Editing an antibody against a Shewanella DUF2384 protein

The target is a DUF2384 domain-containing protein from Shewanella sp. SG41-4, possibly one domain of it: MTTKDEFDALLINHDDVKKEVLALFNGRCDVALEWLKETRPQLMGVSPSSIIDTDKQRVLDLIFQIKTGDIS

The starting antibody Fv, numbered sequentially along each chain: VH: QVQLQQPGAELVKPGTSMKLSCKASGYTFTNSYIHWVKQRPGQGLEWIGMIRPSKGSTKYNENFKSKATLTVDKSSSTAYMQFSSLTSEDSAVYYCVRLGEGDPDTPSDLEYWGQGTTLTVSS VL: DIVLTQSPASLAVSLGQRATISCRASESLYLDLLELLHWYQQKPGQPPKLLIFRADILDSGIPVRFSGSGSRTDFTLTINPVEADDVATYYCHQNAKLPATFGSGTKLEIK

Co-folded model of the target and the binder:
């Protein structure tokens, strides 16, 4: 399975997150996939991928905070 | 198109307080942050703080916490920076800067600078 | 606070030549898999204008003769070839850690 295949499978029903995370990483799906899979202190120690089906808005909010310089 | 309108100049006396305004148009005001930046003549740029208009929440550079208060008026899409007790050291150009959602294919849509207000504090 | 040290403070370059401006950070600017270092151009009487964001991404409408590189603590803005319109002061800026900070600036002139 290629990195692009894994990225696409992870986000199959999340076109909104897919668009935003690719924009954040300038189209680089390998880096975007890594970011989605790593645990984040801003998410109380879980990864974006682990909550994308249950709390997608927290993932979108985190991407927005990074884009706008609201670093906590 | 995105615009941030700031008055070009303000002349005030020491010891007074005042608000600098930054009127936003051309985007959804609550989908962004407004940052404020100070620039004194011949000196660099200093980040003052930021405000999230949707929540009114703020973060400040510690050096400006006692000097500046950031607020917004959502009904007029206007951000404000209020000074407490102005001194000559407050004389500078002040910029408001919008950071927020834009077209993912055009990153420059994320950041717009106002033209700046030249504040002169003079007796 | 993260200190950004720009060098040189001023630079005189002949038209058509390469200009190189350095920005060194006191702490790594790598966060969330991003290099959170940005480059701005400022001409007298104007606000700063974004050139390069996140170390190496050219902003829309900026000529391709501008480029950025570097990672972590060491970053470079390159202008090649230098044109007369490039006379300005250049600043690096970080938002990896609050308070956001700026370099002291590099003034570019044509010799």
């Amino acid at each position: 399975m290629t990195t692009k295949d894994e990225f696409d499978a992870l986000l199959i029903n999340h076109d909104d997150v897919k668009k935003e995370v690719l924009a954040l990483f300038n189209g680089r799906c390998d880096v975007a996939l890594e970011w989605l899979k790593e645990t984040r202190p801003q998410l109380m120690g879980v990864s974006p991928s682990s909550i994308i089906d249950t709390d997608k808005q927290r993932v979108l909010d985190l991407i927005f905070q990074i884009k706008t310089g609201d670093i906590s | 198109q995105v615009q941030l309108q700031q008055p070009g100049a303000e002349l005030v006396k020491p010891g007074t307080s005042m608000k600098l305004s930054c009127k936003a148009s051309g985007y959804t005001f609550t989908n962004s942050y407004i940052h404020w930046v100070k620039q004194r003549p011949g000196q660099g740029l200093e980040w003052i703080g930021m405000i999230r208009p949707s929540k009114g929440s703020t973060k400040y550079n510690e050096n400006f916490k006692s000097k500046a208060t950031l607020t917004v008026d959502k009904s007029s899409s206007t951000a404000y920076m209020q000074f407490s007790s102005l001194t000559s050291e407050d004389s500078a150009v002040y910029y408001c800067v919008r950071l927020g959602e834009g077209d993912p294919d055009t990153p420059s849509d994320l950041e717009y600078w106002g033209q700046g207000t030249t504040l002169t504090v003079s007796s | 606070d993260i200190v950004l040290t720009q060098s040189p403070a001023s630079l005189a370059v002949s038209l058509g030549q390469r200009a190189t401006i350095s920005c060194r950070a006191s702490e790594s600017l790598y966060l969330d898999l991003l290099e959170l270092l940005h480059w701005y151009q400022q001409k007298p009487g104007q606000p700063p204008k974004l050139l390069i964001f996140r170390a190496d991404i050219l902003d829309s409408g900026i000529p391709v003769r501008f480029s950025g590189s570097g990672s972590r603590t060491d970053f470079t803005l390159t202008i090649n070839p230098v044109e007369a319109d490039d006379v300005a002061t250049y600043y690096c800026h970080q938002n990896a850690k609050l308070p956001a900070t700026f370099g002291s600036g590099t003034k570019l002139e044509i010799k």

The heavy chain meets the target's helical Phe64 and Thr68 and its loop residues Gly69 and Asp70. The light chain covers a largely hydrophobic helical patch of Leu24, Phe25, Val31 and Trp35, and reaches loop residues Asn26 and Arg40. Below, residues marked heavy or light are the antibody's, and all others are the target's. Every structure and outcome here is computed, with nothing measured in a laboratory.

Heavy Tyr33 lies against Phe64, Thr68 and Asp70, hydrogen-bonding to the last, while light Leu34 touches Leu24 and Phe25. What happens with histidine in place of heavy Tyr33 and phenylalanine in place of light Leu34?

Prediction: The design scores far below the start and has no reliable docking. Histidine may be too short to reach Asp70, or phenylalanine too bulky for its patch.

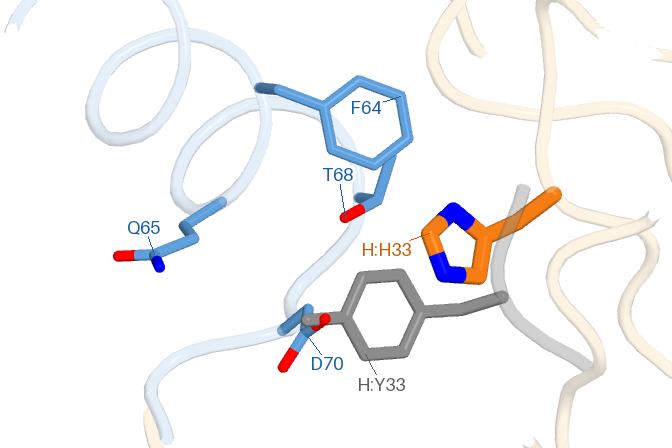
Histidine in place of heavy Tyr33 near Phe64, Thr68 and Asp70, with the old side chain gray, the new orange and the target blue. Only one of the repeated predictions is pictured each time, with dashes for its possible hydrogen bonds; the text follows the consensus of the predictions, so the two can differ.

Heavy Ser32 grazes Phe64, and light Ile57 rests on Asn26. How do phenylalanine in place of heavy Ser32 and leucine in place of light Ile57 fare?

Prediction: They bring a large predicted loss, leaving the complex uncertain. A big ring replacing a small serine could crowd CDR-H1, though the edits are not separated.

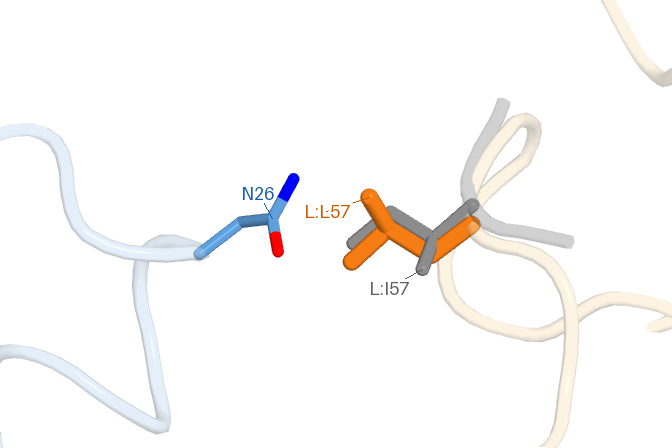
Leucine in place of light Ile57, with Asn26.

Heavy Arg52 leans on Phe64, heavy Lys59 forms a salt bridge with Asp70, and light Leu36 has no lasting contact. What about threonine in place of heavy Arg52, arginine in place of heavy Lys59 and aspartate in place of light Leu36?

Prediction: This is predicted to weaken binding sharply, and no clear arrangement emerges. Arginine keeps the charge, but threonine may fall short of Phe64 and aspartate may unsettle CDR-L1.

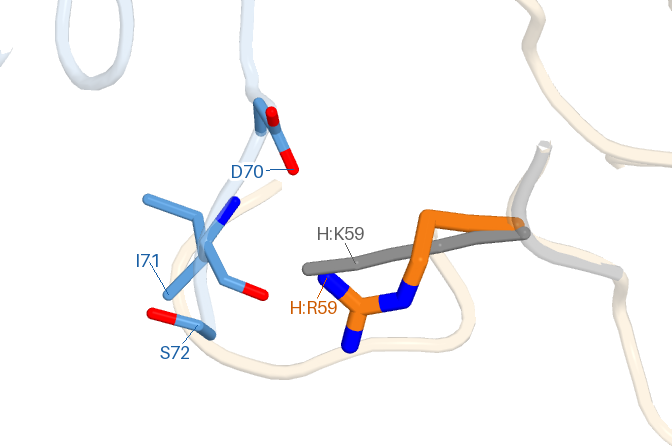
Arginine in place of heavy Lys59, with Asp70, Ile71 and Ser72.

Heavy Ser32 only skims Phe64, as light Leu98 does Gly69 and Ile71. What follows from asparagine in place of each?

Prediction: The design scores below the start, with its placement in doubt. A polar amide may suit Ile71 less well than leucine does, or heavy position 32 may need to stay small.

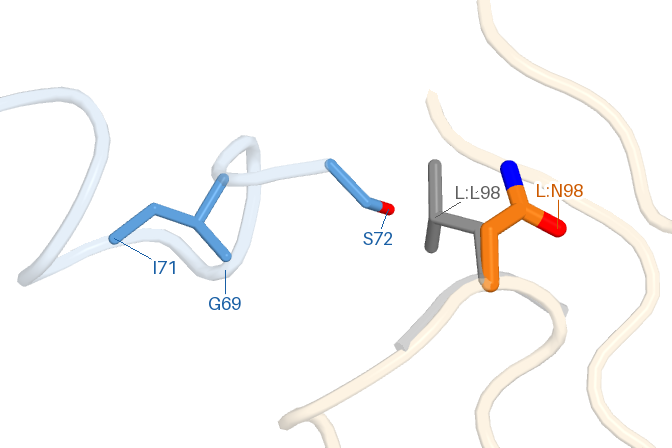
Asparagine in place of light Leu98, with Gly69, Ile71 and Ser72.

Light Asp32 makes a salt bridge with Arg40 and touches Ile66; light Asn95 brushes Gly69 and Ile71. How does the antibody respond to valine in place of light Asp32 and phenylalanine in place of light Asn95?

Prediction: The pair is predicted to be very harmful, with no dependable fit. Valine cannot balance Arg40's charge, a plausible cause, though the added ring may also clash.

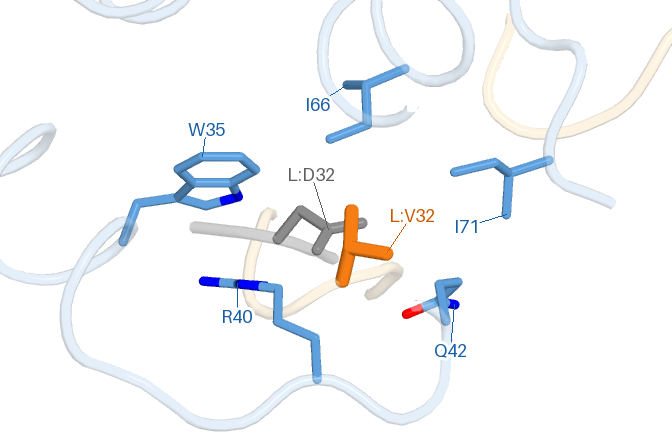
Valine in place of light Asp32, with Trp35, Arg40, Gln42 and Ile66.

In CDR-H3, heavy Asp105, Pro107 and Ser108 make no consistent contact with the target. What comes of glycine in place of heavy Asp105, valine in place of heavy Pro107 and alanine in place of heavy Ser108?

Prediction: Together they are predicted to strengthen binding, and this becomes the running best. Heavy Val107 grazes Ala23, the other two remain out of contact, and heavy Arg52 gains a salt bridge with Asp61. A more pliable, less acidic loop may settle more easily against this acidic target.

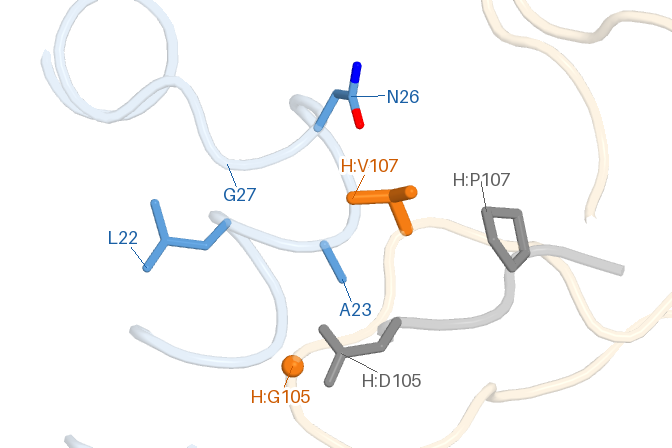
Valine in place of heavy Pro107 and glycine in place of heavy Asp105, with Leu22, Ala23 and Asn26.

Heavy Asp109 has no regular partner on the target, and light Ala96 just reaches Ile71. What is the effect of threonine in place of heavy Asp109 and serine in place of light Ala96?

Prediction: The design falls far below the running best and cannot be docked with confidence. The old contacts do not explain so large a drop.

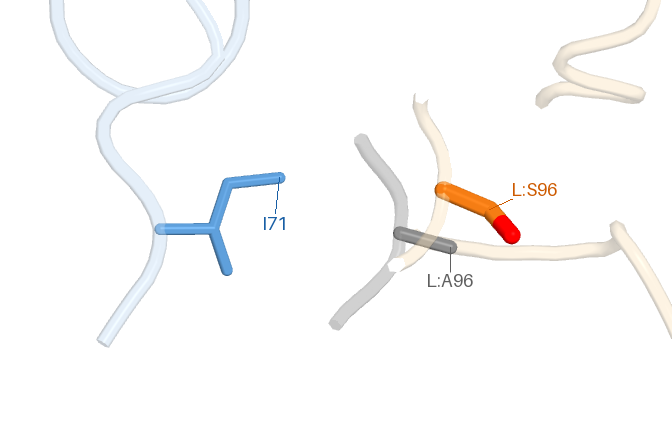
Serine in place of light Ala96, with Ile71.

Heavy Leu99 sits against Thr68, and light Arg54 hydrogen-bonds to the backbone of Leu24. What happens with phenylalanine in place of heavy Leu99 and proline in place of light Arg54?

Prediction: A steep predicted loss follows, with no trustworthy structure. Proline cannot donate that hydrogen bond, and phenylalanine may fit poorly beside Thr68.

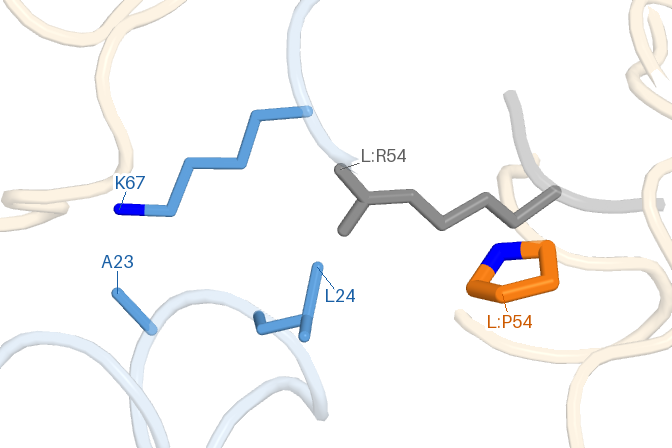
Proline in place of light Arg54, with Ala23, Leu24 and Lys67.

Heavy Asn31 skims Phe64, heavy Leu99 touches Thr68, and heavy Gly102 makes no steady contact. How do aspartate in place of heavy Asn31, glutamate in place of heavy Leu99 and serine in place of heavy Gly102 fare?

Prediction: They are predicted to weaken binding greatly, and the docking is unresolved. Added negative charge may be unwelcome near Asp70. Both designs altering heavy Leu99 lose, suggesting that its size and hydrophobicity matter, though neither isolates it.

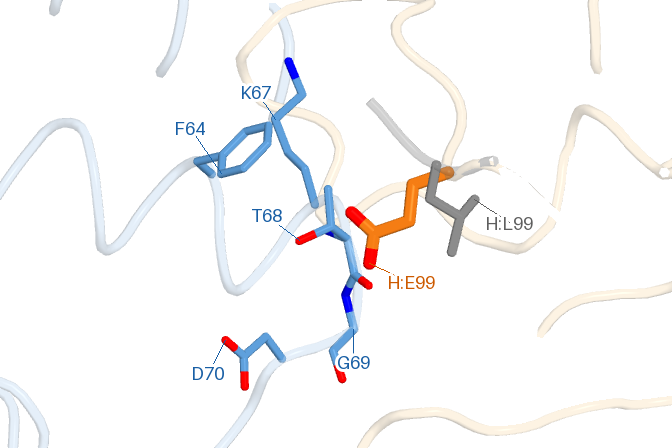
Glutamate in place of heavy Leu99, with Phe64, Thr68 and Asp70.

Heavy Ser32 lightly touches Phe64, and heavy Pro104 lightly touches Lys19. What about phenylalanine in place of heavy Ser32, this time with glycine in place of heavy Pro104?

Prediction: The design scores far below the running best, without a convincing complex. Every enlargement of heavy Ser32 has accompanied a loss, hinting at limited room, although glycine could also loosen CDR-H3 too much.

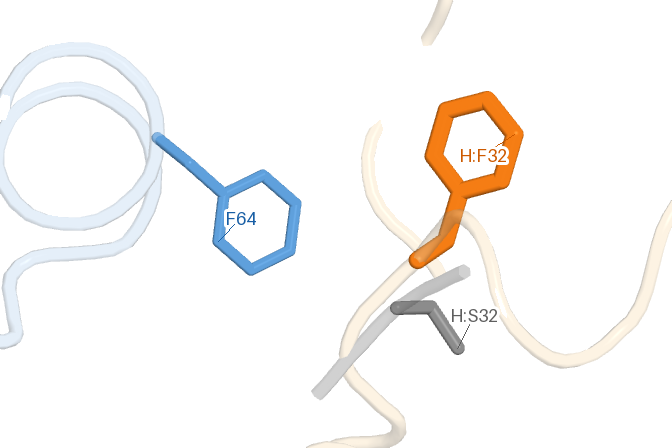
Phenylalanine in place of heavy Ser32, with Phe64.

Heavy Glu111 has no stable target contact, while light Ile57 rests on Asn26. What results from lysine in place of heavy Glu111 and leucine in place of light Ile57?

Prediction: The pair is predicted to be helpful and joins the running best. Neither new residue holds a contact, but heavy Gly105 and Ala108 form backbone-to-backbone hydrogen bonds with Ala23 and Lys67 respectively, and heavy Val107 meets Ile66. Heavy His35 loses its bond to the Thr68 backbone, heavy Met50 leaves Gly69, and heavy Arg52 releases Asp61. The charge reversal may reposition CDR-H3. Leucine's acceptance here also points to heavy Phe32 as the likelier problem in their earlier pairing.

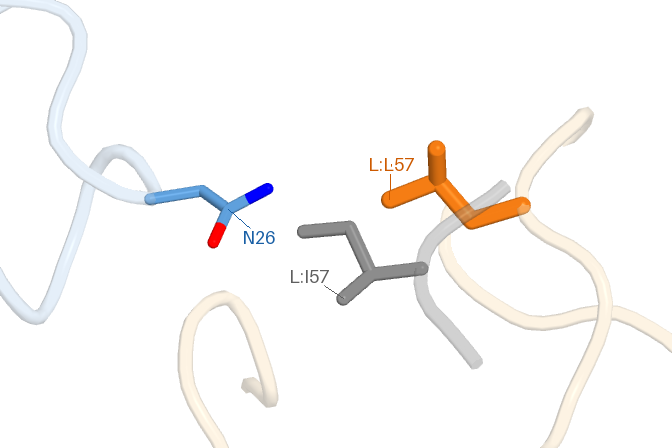
Leucine in place of light Ile57, with Asn26.

Heavy Tyr33 contacts Phe64, Thr68 and Asp70, and light Leu98 now lies against Ile71. What follows from methionine in place of heavy Tyr33 and tryptophan in place of light Leu98?

Prediction: The predicted loss is large, and the antibody's position is unclear. Like histidine, methionine lacks the hydroxyl that bonds to Asp70, and tryptophan may overfill the space beside Ile71.

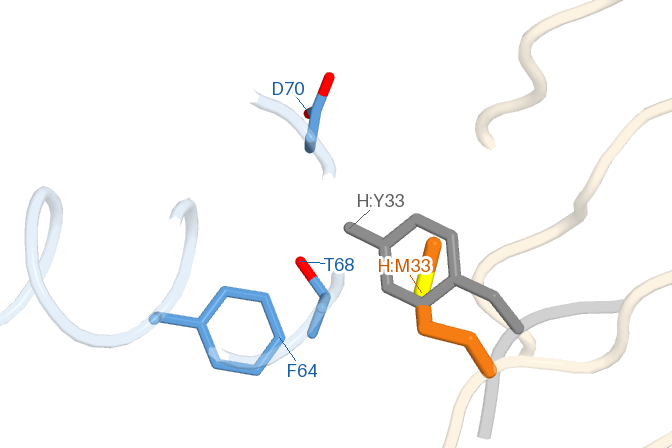
Methionine in place of heavy Tyr33, with Phe64, Thr68 and Asp70.

Heavy Pro104 brushes Ala23 and Asn26, light Leu31 brushes Gln42, and light Leu33 nestles among Phe25, Val31, Glu34 and Trp35. What comes of isoleucine in place of heavy Pro104, asparagine in place of light Leu31 and arginine in place of light Leu33?

Prediction: These edits are predicted to be very harmful, yielding no reliable model. Pushing a charge into a mostly hydrophobic patch is a likely cost, even with Glu34 nearby.

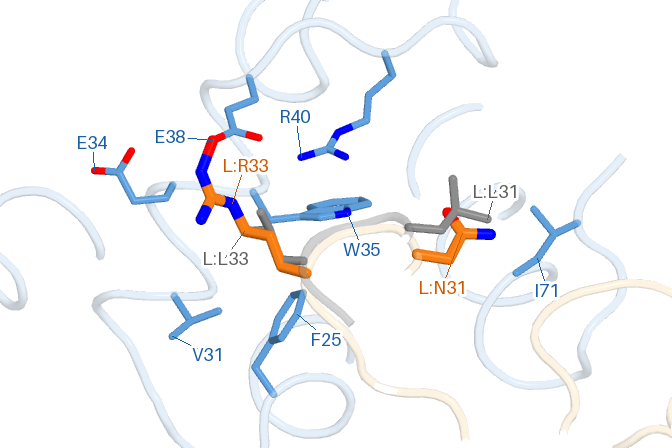
Arginine in place of light Leu33 and asparagine in place of light Leu31, with Phe25, Val31, Glu34 and Trp35.

By now heavy Glu101 only grazes Thr68, and light Arg54 only grazes Leu24. How do aspartate in place of heavy Glu101 and lysine in place of light Arg54 fare?

Prediction: The design scores above the running best and replaces it. Light Lys54 hydrogen-bonds to Asn26 and the Leu24 backbone, light Leu34 regains contact with Leu24, and heavy Asp101 stays clear of the target. Lysine's compact tip may suit this site, though the shorter acid could contribute.

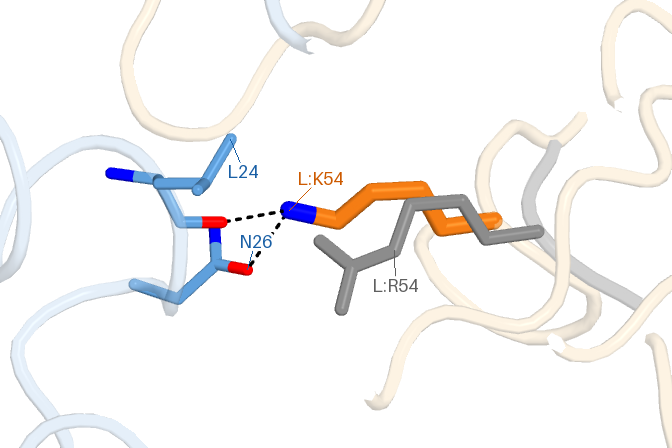
Lysine in place of light Arg54, with Leu24 and Asn26.

Heavy Gly102 still lacks a partner, and heavy Pro104 skims Ala23 and Asn26. What happens with serine in place of heavy Gly102 and arginine in place of heavy Pro104?

Prediction: They give a predicted gain and are kept. Heavy Ser102 bonds to Lys67 through both backbone and side chain, and the heavy Arg104 backbone bonds to Asn26, while heavy Gly105 loses its bond to Ala23. The new hydrogen bonds may anchor the loop. Serine's earlier loss, and those with glycine or isoleucine at heavy position 104, may reflect the accompanying edits.

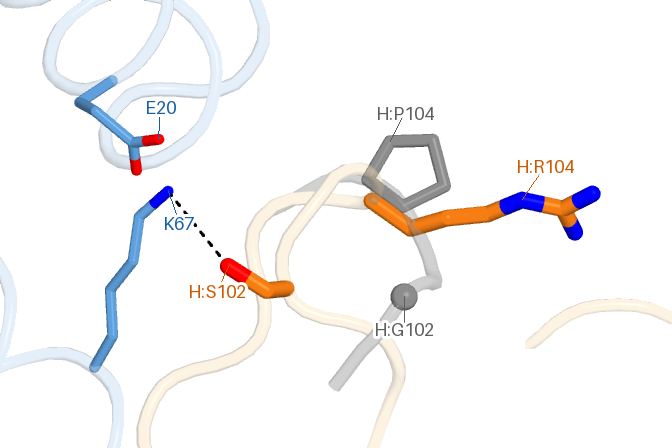
Serine in place of heavy Gly102 and arginine in place of heavy Pro104, with Glu20 and Lys67.

This last design is the overall best, scoring far above the start with a confidently modelled interface. It carries heavy Asp101, Ser102, Arg104, Gly105, Val107, Ala108 and Lys111, plus light Lys54 and Leu57: VH: QVQLQQPGAELVKPGTSMKLSCKASGYTFTNSYIHWVKQRPGQGLEWIGMIRPSKGSTKYNENFKSKATLTVDKSSSTAYMQFSSLTSEDSAVYYCVRLGDSDRGTVADLKYWGQGTTLTVSS VL: DIVLTQSPASLAVSLGQRATISCRASESLYLDLLELLHWYQQKPGQPPKLLIFKADLLDSGIPVRFSGSGSRTDFTLTINPVEADDVATYYCHQNAKLPATFGSGTKLEIK

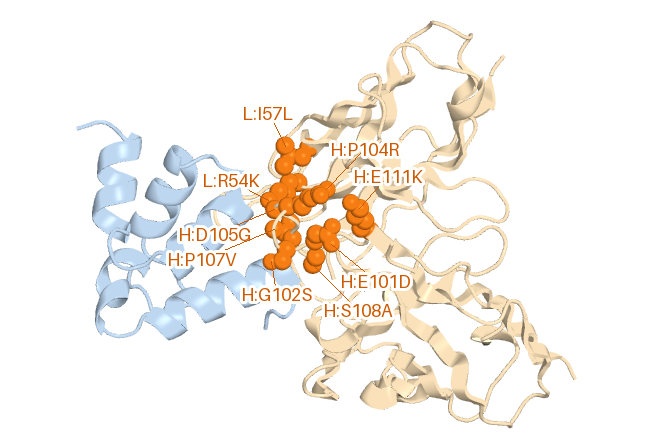
The final complex, target pale blue and antibody pale orange, with side chains that differ from the start as orange spheres.

The predictions favor tyrosine at heavy 33 against Phe64, Thr68 and Asp70, supported by heavy Met50, Arg52 and the positive Lys59. They favor leucines at light 33 and 34 for the patch around Phe25, at light 98 for Ile71, and at heavy 99 for Thr68. An acid at light 32 complements Arg40, and lysine at light 54 serves Asn26 and the Leu24 backbone. CDR-H3 does best when less acidic and able to hydrogen-bond to Lys67 and Asn26, with small residues at heavy 102 and 108.

Since edits always come in groups, the cautions are inferences. The predictions argue against enlarging heavy Ser32, putting bulky rings or charges where the interface leucines sit, and removing the polar partners of Asp70, Arg40 or the Leu24 backbone.